Interviewer: The target is a PCC domain-containing protein from Sphingomonadaceae, possibly just one domain of it: MSAILLKLQPNQDVTEALETAVRDAGMERARIVAAVGSLVEAVVQSPKGLEVVPGPAIEVAALTGEVCANGCSRLHGYMIRQDTGVVHGDLVRGRNAVGVTFELLLTSMDGAR

The starting design is a 67-residue minibinder: MKKYSKEEKEDEKEELLEDRKLLMDMAKKKGWDTKGYKKKFDEQTEFLENNPEGLDFLVRDAKEEKQ

This is the structural model for those sequences.
Amino acid sequence: MSAILLKLQPNQDVTEALETAVRDAGMERARIVAAVGSLVEAVVQSPKGLEVVPGPAIEVAALTGEVCANGCSRLHGYMIRQDTGVVHGDLVRGRNAVGVTFELLLTSMDGAR
Amino acid sequence: MKKYSKEEKEDEKEELLEDRKLLMDMAKKKGWDTKGYKKKFDEQTEFLENNPEGLDFLVRDAKEEKQ
């Protein structure tokens, strides 16, 4: 099975860390199967514009999308915010740092045709 | 965001649960402590079910991945 199980480190950007992991595994593209974790702060882009979800602990209820070793990743998140409801959109690279824990399962998309 | 049928949302919720189980099974094989994962996953599922566009978010993404 061409799958990667990952623990990200606190303060790593989710997008950048996943791209590094996919690259280090010798893969070009991977799909997010499942994720559990939190962010220090979340920043997403949606048709409504750029949205910042202030921390200190933002739970991610869903994270989906494709991780590309060469930096063309598109990750979609649905964030839990205690006082202001929900925010979802495309994770902005460099703006979504891991809080305490973030674990993911990815599967390779290389040769998946 | 487009709204989807109850059946479509339930189908994607079932897929989500299966995918999370796969993560937990693999983490256990690697010796990770997964004690808190089920609680967090259950809370996330409840959140998606009870908030705007939650399960619709999953259905839309699933349909886009099948392109």

How does it sit?

Designer: Its three helices lie against a site made mostly of strands. Helix 1 covers the target's V33, A34 and L105, and the following loop reaches L5 through K7. Helix 2 runs from target V36 to A61 and I80, while helix 3 meets Y78, H88, T64 and R31. Structures and outcomes alike are computed rather than measured, with each effect drawn from comparing predicted interfaces.

Interviewer: Take this claim about the binder: F41P with G54A would impair recognition of the target. True?

Designer: True, predicted recognition is severely impaired, and the candidate has no reliable pose. In the incumbent, our best design so far, F41 in helix 2 rests on target V36, and G54 in helix 3 makes a backbone hydrogen bond to target Y78. Proline removes the ring and may disrupt the helix, but this pair cannot separate the two changes.

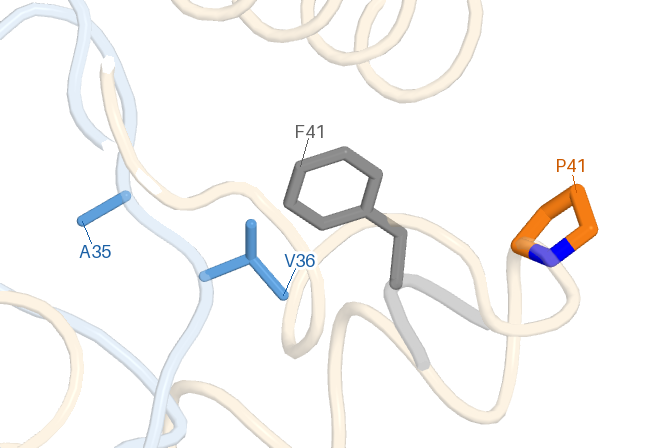
F41P, laid onto the earlier design's pose near target A35 and V36, with the old side chain gray, the new one orange and target residues blue. Dashes in these pictures mark polar contacts in a single prediction; the description keeps to bonds found in a majority of the models.

Interviewer: Would you expect F41E with N51S to destabilise the complex?

Designer: Yes, it is likely greatly destabilised, again with no dependable pose. Glutamate puts a charge where F41 meets the hydrophobic target V36, and serine shortens a loop residue that leans on target V86. Either could contribute.

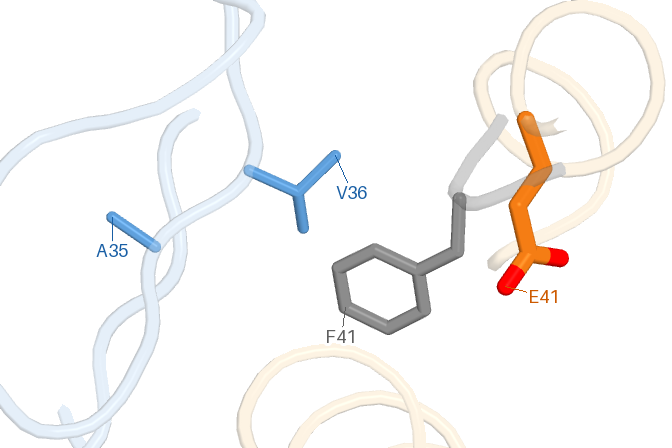
F41E beside target A35 and V36.

Interviewer: Would you expect E53Y to help this binder engage the target?

Designer: No, predicted engagement seems about the same. E53 in helix 3 hydrogen bonds to target H88, whereas tyrosine only grazes target Y78. The salt bridge from binder K40 to target E59 also goes, as do two hydrogen bonds elsewhere, so these polar links look dispensable. The incumbent stays.

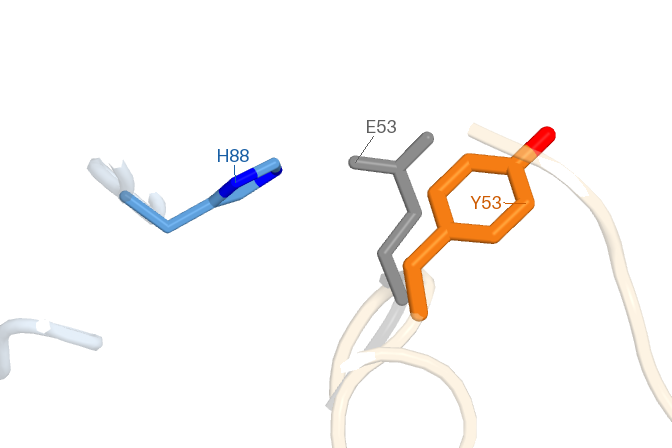
E53Y beside target H88.

Interviewer: Which way does P52G shift affinity?

Designer: Neither way; affinity is likely about unchanged. P52, at the start of helix 3, makes a backbone hydrogen bond to target Y78, and glycine keeps no lasting contact. Some nearby packing goes, but binder Y37 and D61 gain hydrogen bonds to target E103 and Y78 respectively, perhaps compensating. Proline is kept.

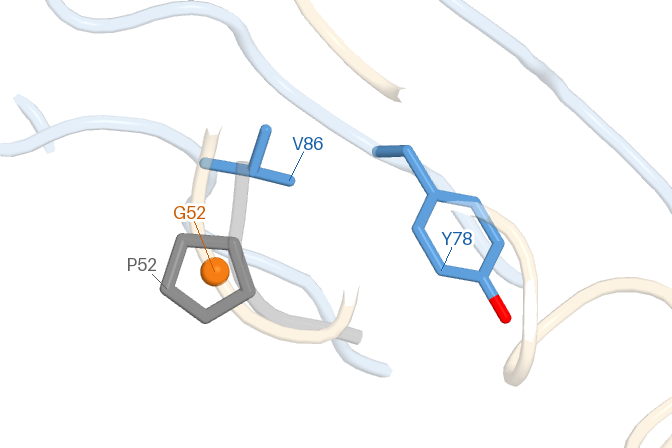
P52G near target Y78 and V86.

Interviewer: Would F41K be a gain or a loss for binding?

Designer: A predicted loss. Lysine fails to take over the ring's contact with target V36, and binder F47 and L48 come off target Y78. A flexible, charged side chain seems a poor cover for this hydrophobic spot.

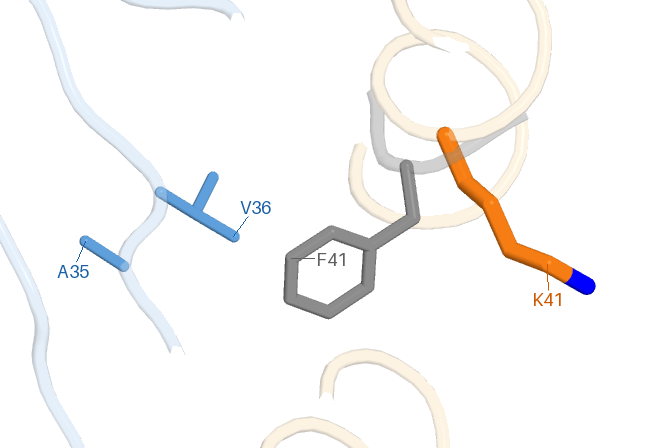
F41K beside target A35 and V36.

Interviewer: F41R would impair recognition. True?

Designer: True, and the predicted damage is large. Arginine also finds no stable contact, and binder Y37 loses its packing on target V36 too. Every substitution so far at this position fits a need for hydrophobic bulk, so F41 stays.

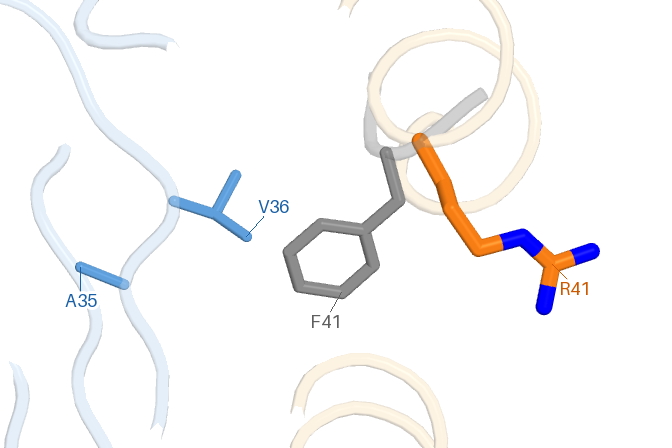
F41R beside target A35 and V36.

Interviewer: Would you expect W32M to destabilise the complex?

Designer: Yes, it is likely much less stable. From the loop after helix 1, W32 spreads across target L5, L6, K7 and E103. Methionine reaches only L5 and K7, and binder N51 leaves target V86. Hydrophobicity alone apparently cannot replace the broad, flat indole ring.

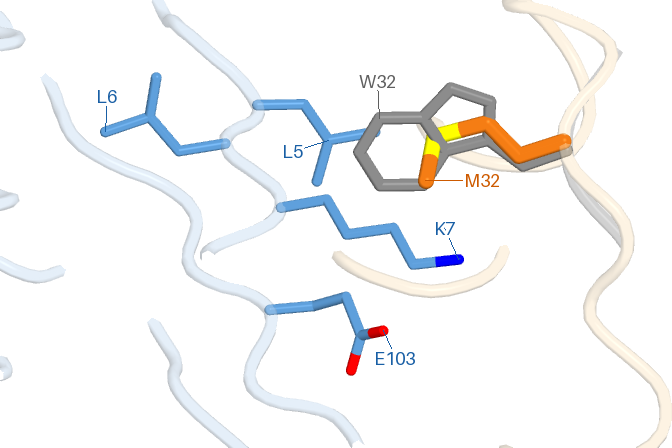
W32M against target L5, L6, K7 and E103.

Interviewer: Would W32I help the binder engage?

Designer: No, it should hinder engagement. Short, branched isoleucine just brushes target L5, leaving the rest of the tryptophan's patch uncovered. The predicted loss is smaller than with methionine, which the contacts don't explain.

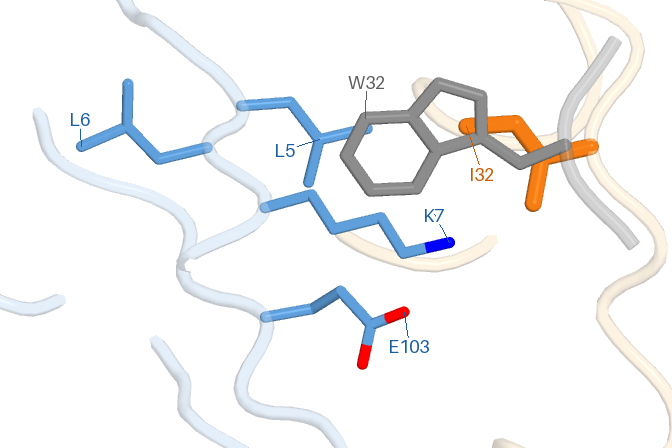
W32I near target L5, L6, K7 and E103.

Interviewer: Predict the direction in which L48R shifts affinity.

Designer: Downward; affinity likely drops. L48 in helix 2 nestles against target A61, A62 and Y78, a largely nonpolar surface that suits leucine. Arginine holds none of them, and binder R20 loses its hydrogen bond to the backbone of target A61.

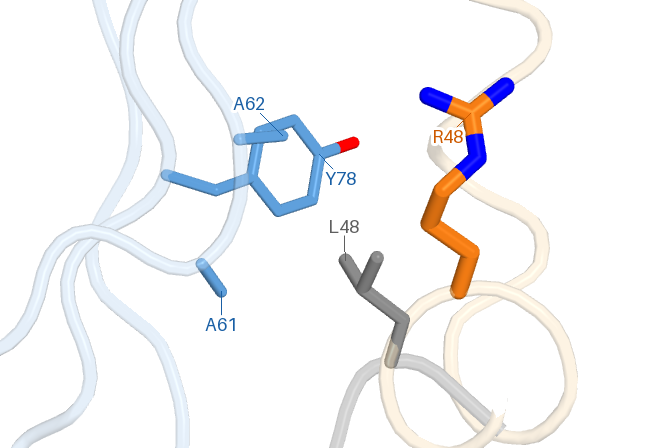
L48R near target A61, A62 and Y78.

Interviewer: Is A27L with W32N a gain or a loss?

Designer: A predicted loss. In helix 1, A27 scarcely reaches target L5, whereas leucine packs against both L5 and E103. Asparagine, though, retains only a faint touch on target K7. Leucine may fill some of the tryptophan's space, but the pair falls short and the starting design remains the incumbent.

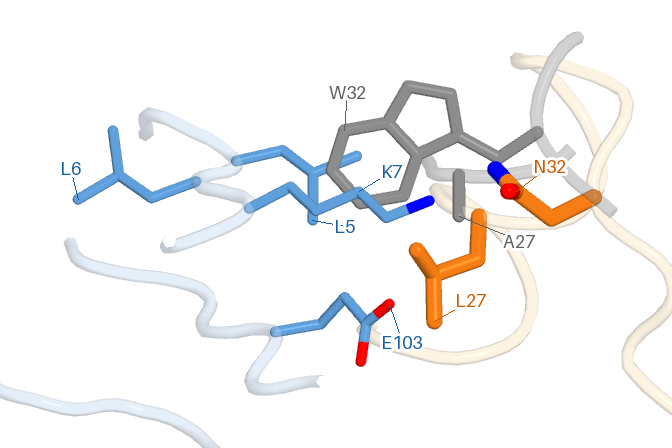
A27L and W32N near target L5, L6, K7 and E103.

Interviewer: Q44A with F47A would impair recognition. True?

Designer: Not true; recognition is predicted to improve. Both sit in helix 2. Position 44 gives up a hydrogen bond to the backbone of target V60 but still packs against A61. Position 47 lets go of target Y78 and V86 and keeps I80. Alanine favors helices, and smaller side chains may let this one settle more comfortably, though neither change can be credited alone. This candidate becomes the incumbent.

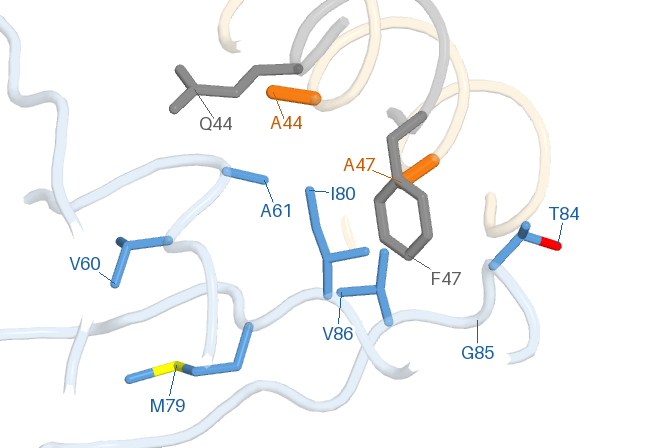
Q44A and F47A near target V60, A61, I80 and V86.

Interviewer: Would you expect R20H with L48E to destabilise that complex?

Designer: Yes, likely severely, and no trustworthy pose emerges. R20 in helix 1 hydrogen bonds to the backbone of target A61, which the shorter histidine may not reach. Glutamate brings charge to where L48 packs against target A61 and Y78. That echoes L48R, but the effects here are entangled.

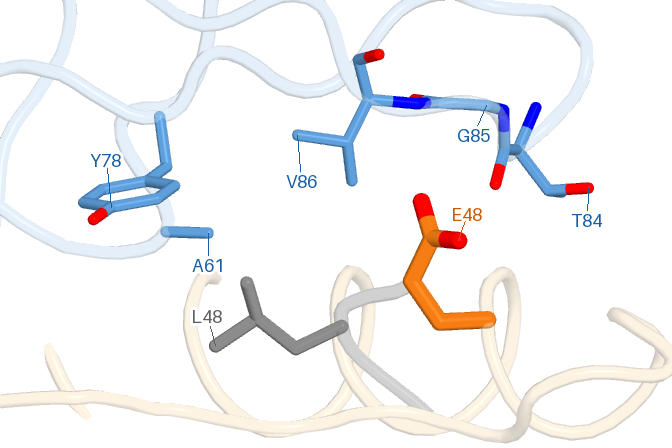
L48E, laid onto the earlier design's pose, near target A61, Y78 and V86.

Interviewer: Would you expect F57Q to help engagement?

Designer: Yes, it should help. Glutamine in helix 3 packs against the same target residues as phenylalanine does, H76, Y78 and H88, and binder D61 gains a hydrogen bond to Y78. Those rings all carry polar groups, so an amide may be the better neighbor. F57Q joins the two alanines in the incumbent.

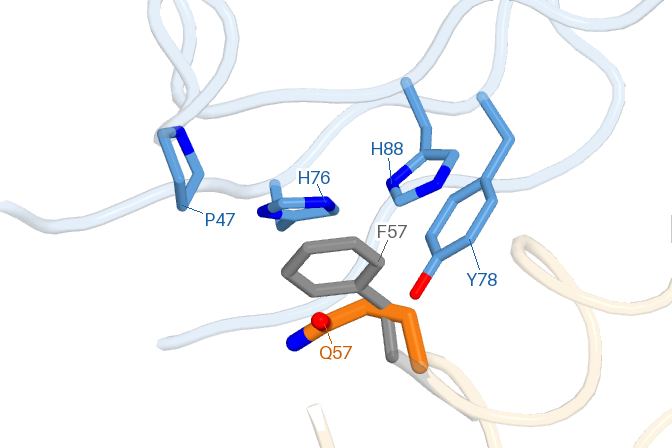
F57Q among target H76, Y78 and H88.

Interviewer: In which direction does G54F move affinity?

Designer: Downward, according to the prediction. G54 now only skims target Y78 and H88, and phenylalanine makes fuller contact with V86 and H88. However, binder L48 loses target A61 and Y78, and binder N51 loses its hydrogen bond to the backbone of target V86. The ring may wedge its neighbors away, so the candidate is dropped.

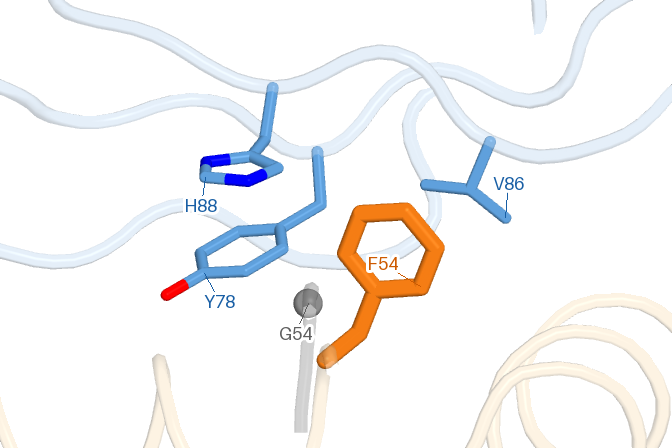
G54F near target Y78, V86 and H88.

Interviewer: Would R20F with W32E be a gain or a loss?

Designer: A large predicted loss, with no credible pose. Phenylalanine cannot supply arginine's hydrogen bond to target A61. Glutamate removes the indole from target L5 through K7 and may be repelled by target E103. Replacing W32 alone is already costly, so this says little about R20F itself.

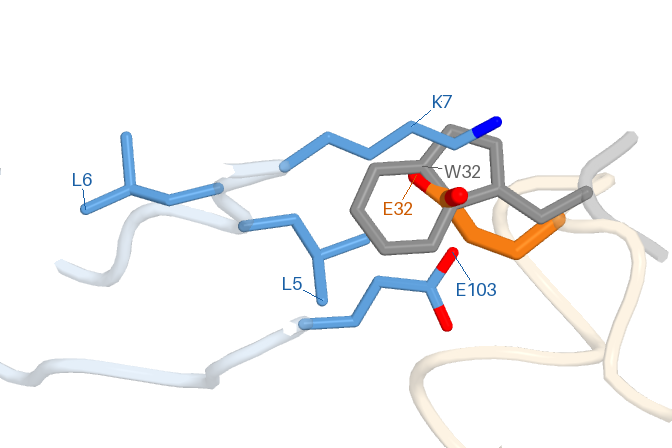
W32E, laid onto the earlier design's pose, near target L5, L6, K7 and E103.

Interviewer: L48A with E65K would impair recognition. True?

Designer: True, predicted recognition suffers badly. Alanine at 48 no longer holds target A61 or Y78. At the end of helix 3, lysine still packs against target R31 and makes a backbone hydrogen bond to it, but glutamate's salt bridge gives way to neighboring positive charges. Both changes plausibly cost something.

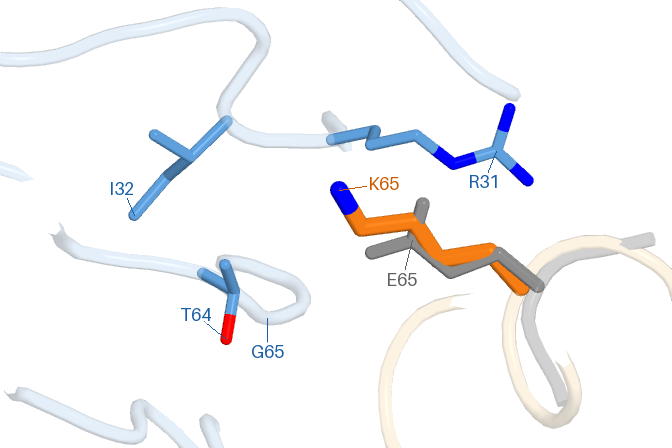
E65K near target R31, I32, T64 and G65.

Interviewer: Would you expect A44V to destabilise the complex?

Designer: Yes, it is likely strongly destabilised. Valine touches target A61 just as alanine does, but binder L48 loses that residue, and the hydrogen bond from binder N51 to target V86 disappears. The longer glutamine fits here in the starting design, so I suspect valine's branching next to the backbone, which is awkward in a closely packed helix.

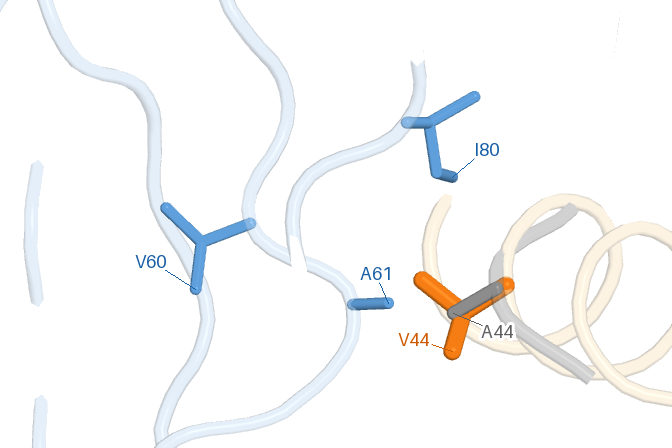
A44V near target V60, A61 and I80.

Interviewer: Would G54A alone help this binder engage?

Designer: Yes, it should help. Where glycine makes only glancing contact, alanine packs against target Y78 and V86. A methyl group seems to fill the gap without the crowding suspected for phenylalanine, and it may steady helix 3. This suggests that proline was the trouble in the F41P and G54A pair, although the background differs. G54A is carried forward.

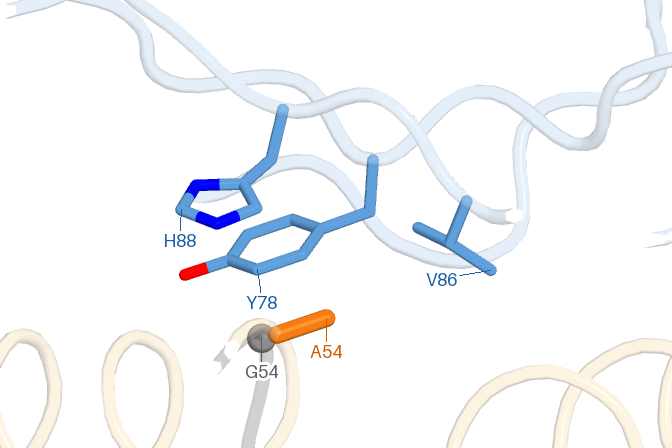
G54A near target Y78, V86 and H88.

Interviewer: Which design comes out best overall?

Designer: The one carrying Q44A, F47A, G54A and F57Q, which is predicted to bind far better than the start and has a confidently modelled interface: MKKYSKEEKEDEKEELLEDRKLLMDMAKKKGWDTKGYKKKFDEATEALENNPEALDQLVRDAKEEKQ

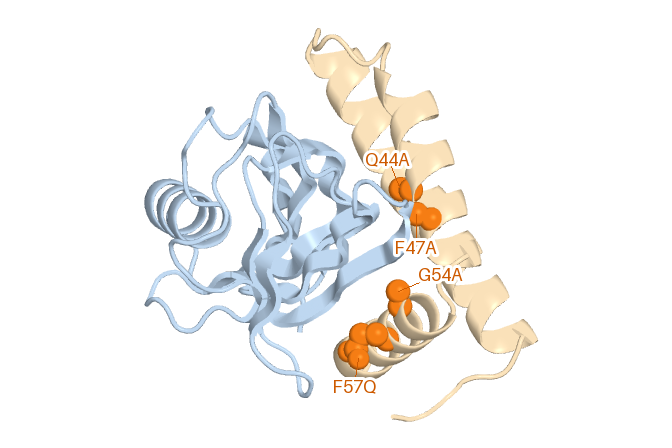
The whole final complex, with the target pale blue, the binder pale orange and side chains that differ from the start as orange spheres.

Interviewer: What does this target want from a binder?

Designer: The predictions favor three hydrophobic anchors: the broad ring of W32 over target L5 through K7 and E103, F41 on target V36, and L48 against target A61 and Y78. Binder L22, L23 and M26 add nonpolar cover around target L105, though their importance is untested.

Around the anchors, they favor modest side chains: alanines at binder positions 44 and 47, taken together, alanine at 54 against target Y78 and V86, and glutamine at 57 among target H76, Y78 and H88. Positions 52 and 53 tolerate the changes tried. R20 and E65 are reasonable to keep, but neither is tested alone.

The things to avoid are charge at 41 or 48, smaller replacements for W32, valine at 44 and a bulky ring at 54. In these predictions, an added contact is a poor bargain when it comes with an anchor losing its grip.